# Substitutions in a minibinder against a Eubacterium DUF1795 protein

The binder covered an exposed strand edge and an adjoining, largely hydrophobic surface flanked by helices. This site belonged to a DUF1795 domain-containing protein from Eubacterium, whose sequence here may represent a single domain.

Target sequence: MQKLLIGNAFDSFLLCEGEVDTSNTFAINGRINQKFYNADELEAIPDEFVYWRDIKHIFFEMIKGHKVPSKMKLVFALSKTKYSDILMKSQMAISESEIGGLYIHVMFEDNSLHIITGTSINTFTMDKTLDKYWDKTISNFLSEHFNCDLL

Starting minibinder, 63 residues: SREEYRPNRDDVDPDAPEFVIPFTPEARRRLLEAAADDPEARAFLALMGLLFGPEVVIRRARR

Modelled complex:
């Protein structure tokens, strides 16, 4: 299939926060507002941040009909529901509860796009096994969606 | 959260490898063609600034 699902690329990721600078600065906090929900509803929500697929349309509206943003920042995170799989595949010797977060920091500024991977582990460790696996996972993910060969 | 981490672009791990995804004129042209009839894809390309620059560089934040 030639048609890339570019607009859907991050649909399975959570948005921790986003900022888009056009004629104005727009910022969205992706953290779920727990006071909006009752206890039963909160039990059904596995993550503390909103899925990108559920909020991306707001960002698209911010830039519709405008010049290219002068600055953009999106912080994505892997859903906690994926932690057991990623620990199994990376072979990192920690429990799911020790993962503080797995992040993709996407920044556009000065006509330059930067992507920074982030790994948060709740205990101190110098073992970079998960970090390396996350880097490779994100590198492969982006290469697939850009339909480009890695160097 | 009180002590939530926030990675930033200036706090990268100097010992980590850097990954480069080339964004060739052909790749850019293919993305534009794929997005021609898809408003969400066009919005995504504009939001991410993927229509500019010769490459995307991926780095690791310092833990």
């Amino acid at each position: 299939m030639q048609k890339l699902l570019i607009g859907n690329a991050f649909d399975s990721f959570l948005l921790c926060e986003g900022e888009v600078d056009t004629s104005n600065t727009f910022a969205i906090n992706g953290r779920i507002n727990q006071k909006f929900y009752n206890a039963d509803e909160l039990e059904a929500i596995p993550d503390e941040f909103v899925y990108w697929r559920d909020i991306k349309h707001i960002f698209f509206e911010m830039i519709k009909g405008h010049k290219v943003p002068s600055k953009m920042k999106l912080v994505f995170a892997l859903s906690k529901t994926k932690y057991s799989d990623i620990l199994m595949k990376s072979q990192m010797a920690i429990s799911e509860s020790e993962i503080g977060g797995l992040y993709i920091h996407v920044m556009f500024e000065d006509n330059s796009l930067h992507i920074i991977t982030g790994t948060s582990i709740n205990t101190f460790t110098m073992d970079k096994t998960l970090d390396k696996y996350w880097d490779k996972t994100i590198s492969n993910f982006l290469s697939e969606h850009f339909n480009c060969d890695l160097l | 959260s009180r002590e939530e981490y926030r990675p930033n672009r200036d706090d990268v791990d100097p010992d980590a490898p850097e990954f480069v995804i080339p964004f060739t004129p052909e790749a850019r042209r293919r993305l534009l063609e794929a997005a021609a009839d898809d408003p969400e894809a066009r919005a995504f390309l504009a939001l991410m600034g993927l229509l500019f620059g010769p490459e995307v560089v991926i780095r690791r934040a310092r833990r």

The binder's second strand paired with the target's backbone at I115 and T117. Its second helix lay against target W52 and F60, and its first strand against the target helix bearing S139 and L142. All structures were predicted, and every effect on binding was computed from them rather than measured. Each mutant was compared with the incumbent, the best design up to that point.

## Y5I

Binder Y5, in the N-terminal loop, rested on target Y103. With isoleucine there, predicted affinity was essentially unchanged, and the starting design stayed. I5 had no stable partner, but binder E55 and V57 gained backbone hydrogen bonds to target L113, possibly offsetting the loss.

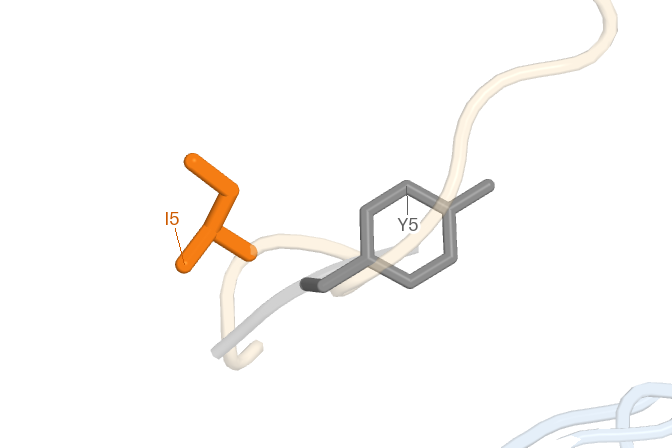
Y5I, with the old side chain gray and the new one orange; target residues, blue in other close-ups, are too distant to appear. The close-ups each come from a single predicted structure, whose polar contacts are dashed; the text follows the consensus of the predictions, so the two can differ.

## F23I/A43D

Binder loop residue F23 had no consistent target contact, while A43, in the second helix, grazed target F60 and I63. The mutant came out ahead in the prediction and became the incumbent. I23 now met target F146 and D43 settled against F60, although binder E4 lost its salt bridge to target R31. Closer packing probably helped, but neither substitution was tested alone.

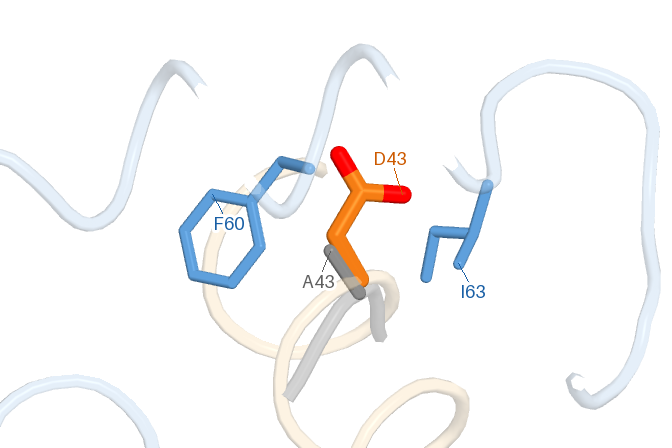
A43D beside target F60 and I63.

## R60S

Binder R60, on the second strand, lay against target D131 and formed a salt bridge with D135. Predicted affinity fell sharply with serine. The mutant could not be placed reliably on the target, perhaps because a short, neutral side chain could neither reach nor balance those acidic residues.

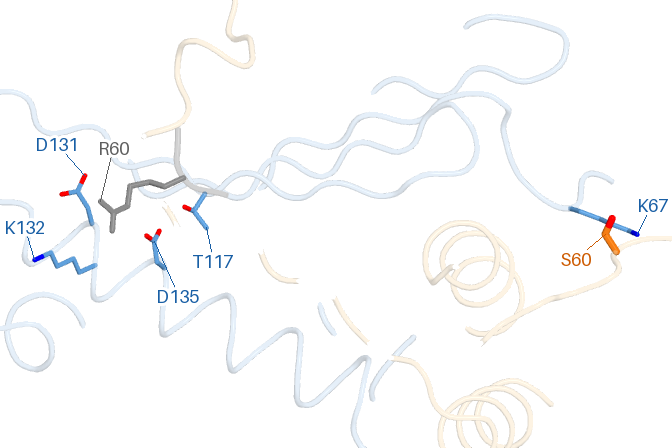
R60S superimposed on the incumbent's pose, with target K67, T117, D131, K132 and D135.

## R60E

Glutamate reversed the charge of the same binder arginine, next to target D131 and D135. This mutant was far less likely to bind, by the model. No dependable binding arrangement emerged. Repulsion between carboxylates may have contributed, though the serine result suggested that losing arginine was damaging enough.

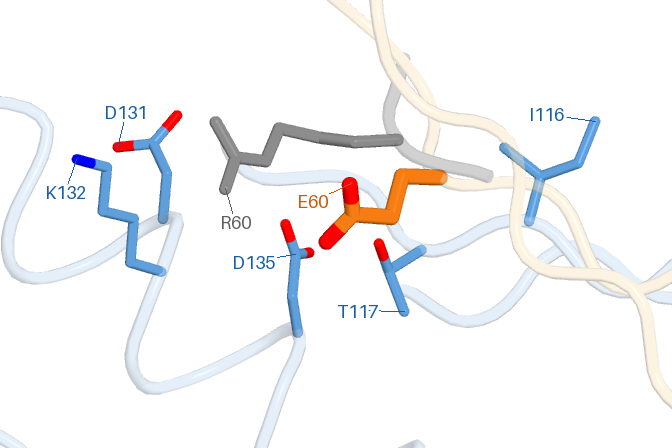
R60E with target I116, T117, D131, K132 and D135.

## A46L

Binder A46, in the second helix, brushed target I63, K67, V68 and P69. Leucine was expected to enhance affinity and was carried forward. It still made only glancing contact with target I63, V68 and P69, so the contacts did not explain the gain. Extra cover for this mostly nonpolar patch was one possibility.

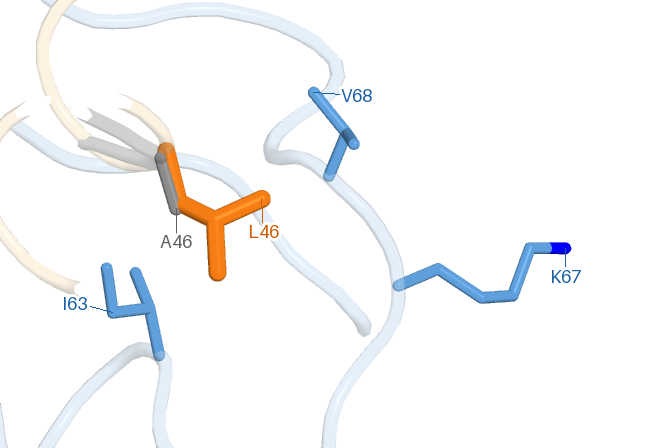
A46L near target I63, K67 and V68.

## R60Y

Tyrosine put an aromatic ring in place of binder R60, the salt-bridge partner of target D135. The mutant came out far behind in the prediction, and its position on the target was uncertain. Small, acidic and aromatic replacements had fared alike, suggesting a need for arginine's long reach and positive charge.

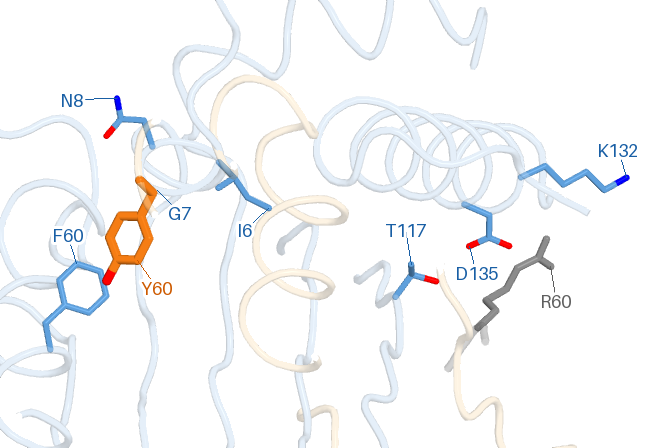
R60Y superimposed on the incumbent's pose, with target residues including T117, K132 and D135.

## E40F/E55V

Binder E40, in the second helix, formed a salt bridge with target K56 and leaned on F60. Binder E55, on the second strand, only skimmed target L113. Together the substitutions were expected to reduce affinity, and neither was kept.

F40 contacted target G7, K56 and F60, and V55 made a backbone hydrogen bond to L113. However, the salt bridge disappeared, and binder F19 and I21 lost packing against target S139, L142 and S143. These losses may have outweighed the gains, though the effects of the two substitutions could not be separated.

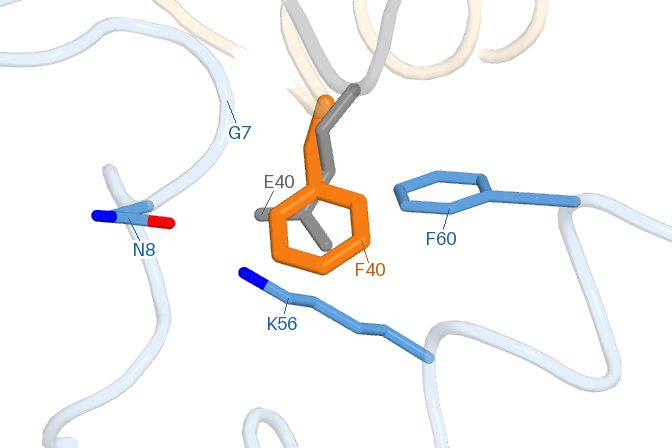
E40F among target G7, N8, K56 and F60.

## Y5W

In the incumbent, binder Y5 touched target Y103, H105 and G118 and hydrogen-bonded to H105. Tryptophan left predicted affinity about level and was not adopted. The larger ring found no lasting contact, which implied that the tyrosine's interactions contributed little.

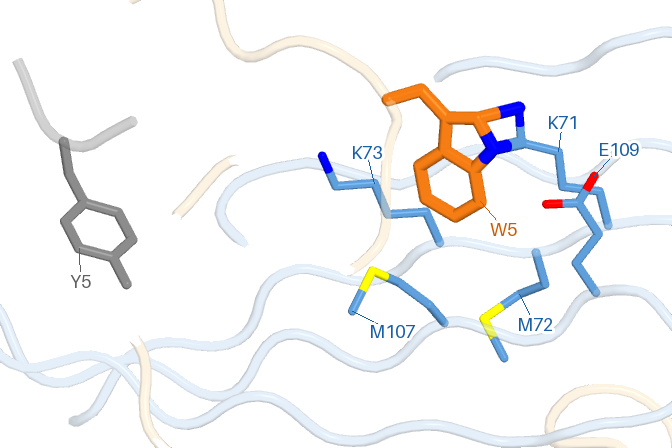
Y5W, with the old binder overlaid on the new pose, near target K71, M72, K73, M107 and E109.

## G53V

Binder G53, in the loop before the second strand, lay just within reach of target N111. Predicted affinity rose with valine, making this mutant the incumbent.

V53 nestled against target F108, N111, S112 and L113, probably filling space that glycine left empty. Binder V57 also gained a backbone hydrogen bond to target L113, and binder A27 and L46 met target N147 and K67, respectively. Binder M48 lost contact with target F10.

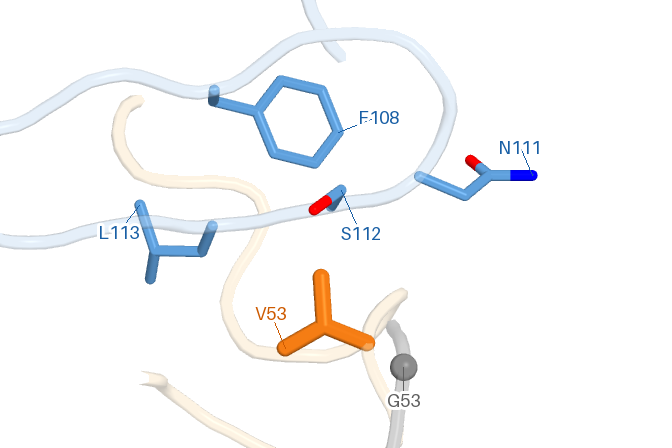
G53V with target F108, N111, S112 and L113.

## E33T

Binder E33, in the first helix, had no regular partner on the target. The threonine mutant was about as likely to bind, by the model, so the incumbent remained. Contacts shifted elsewhere, but T33 likewise stayed off the interface, which probably explained the tolerance.

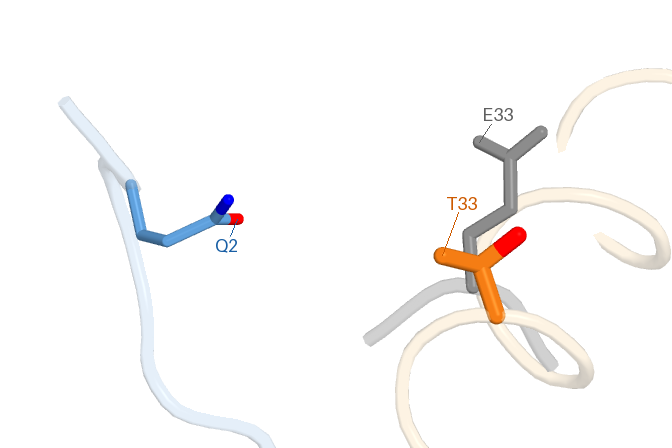
E33T with target Q2.

## L47S

Binder L47 extended from the second helix into a pocket lined by target V20, W52, F60, I63 and M72. Serine was expected to reduce affinity greatly. Of those residues, S47 contacted only I63, also hydrogen-bonding to its backbone. The binder shifted, and its E40 lost the salt bridge to target K56. A new hydrogen bond apparently could not replace hydrophobic burial.

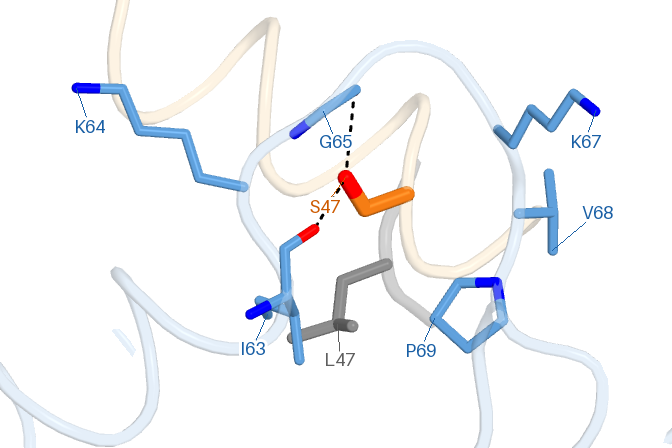
L47S, with the old binder overlaid on the new pose, beside target I63, K64, G65, K67, V68 and P69.

## Y5V/R30N

Binder Y5 lay against target Y103, H105 and G118, while R30, in the binder's first helix, made a salt bridge with target D149. The mutant roughly tied in the prediction and was set aside. V5 retained only Y103, and N30 made just faint contact with target K3, C148 and D149. Neither the ring nor this salt bridge seemed essential, although opposing effects could have cancelled.

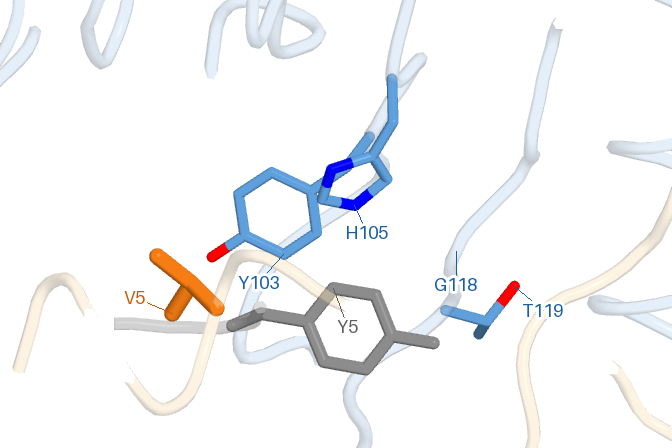
Y5V with target Y103, H105, G118 and T119.

## L47A

Alanine shortened binder L47 within the pocket around target W52 and F60 without adding polarity. Predicted affinity dropped steeply. A47 reached only target I63, and neighboring binder L46 lost its contacts with target I63, H66 and K67. Taken with serine, this pointed to lost hydrophobic volume as the likely common cause.

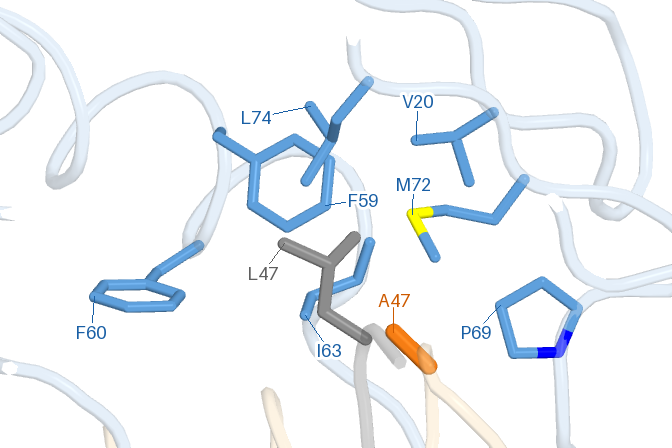
L47A with target V20, F59, F60, I63, P69, M72 and L74.

## V56A

Binder V56, on the second strand, sat among target L113, I115 and F146. With alanine, the model rated binding much less likely and gave no trustworthy placement. Valine's branched side chain probably both filled this hydrophobic site and favored the strand conformation needed for pairing.

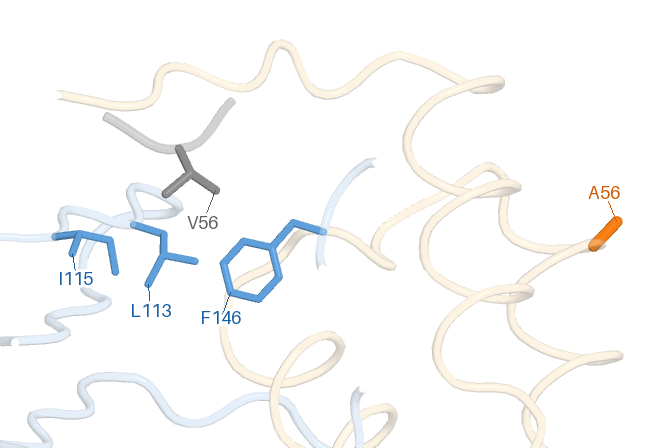
V56A superimposed on the incumbent's pose, with target L113, I115 and F146.

## Y5I on the G53V background

Isoleucine again replaced binder Y5, which here contacted target Y103, H105 and G118. Predicted affinity hardly moved, and tyrosine was retained. As before, I5 made no persistent contact, supporting the view that this position mattered little on either background.

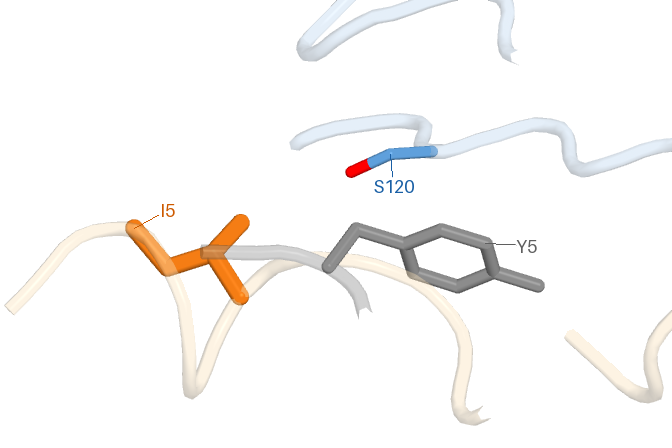
Y5I, with the old binder overlaid on the new pose, near target S120.

## I58T

Binder I58, on the second strand, fitted between target strand residue I115 and helix residues S139 and L142. The threonine mutant fell far behind in the prediction, with no reliable model of the complex. Threonine preserved the branching that suits strands, so its smaller size and polar hydroxyl were the likelier problems.

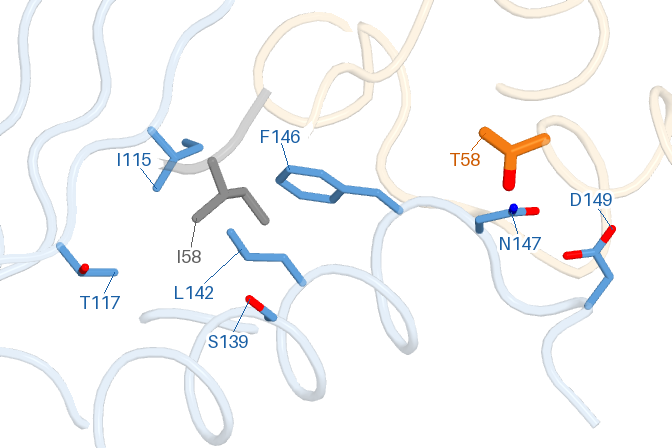
I58T superimposed on the incumbent's pose, with target residues including I115, S139, L142 and F146.

## R6H

Binder R6, in the N-terminal loop, formed a salt bridge with target E17. Histidine was expected to leave affinity much the same, and the incumbent stood. H6 only brushed target E17 and H105. The lost bridge may have been worth little because water competes well for charges on a flexible loop.

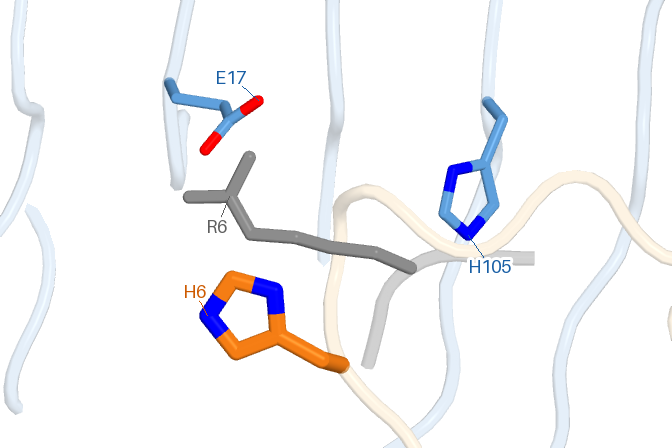
R6H beside target E17 and H105.

## F23I/A43D/A46L/G53V and what the target favored

The best design overall carried F23I/A43D/A46L/G53V. It came out far ahead of the start in the prediction, and its interface was modelled with confidence.

Final sequence: SREEYRPNRDDVDPDAPEFVIPITPEARRRLLEAAADDPEARDFLLLMGLLFVPEVVIRRARR

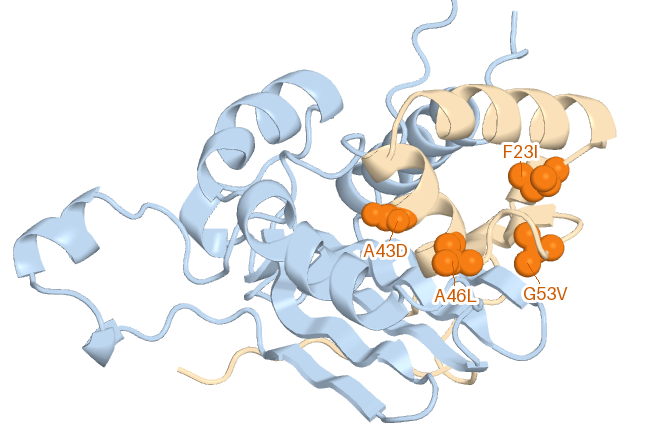
The final complex, with the target pale blue, the binder pale orange and side chains differing from the start as orange spheres.

The predictions favored a binder strand paired with the target backbone at L113, I115 and T117. That strand appeared to need branched hydrophobic side chains at binder V56 and I58, plus the long, positive R60 facing target D131 and D135. On the binder's second helix, L47 supplied the nonpolar bulk for the pocket around target W52 and F60.

Around this core, the predictions preferred leucine at binder position 46, valine at 53 against target F108 and L113, and binder I23 with D43 as a pair. Binder positions 5, 6, 30 and 33 tolerated the replacements tried, even where contacts vanished. The changes to avoid, by the model, were shrinking binder L47, V56 or I58, whether to alanine or to a polar residue, giving up R60, and introducing E40F/E55V together.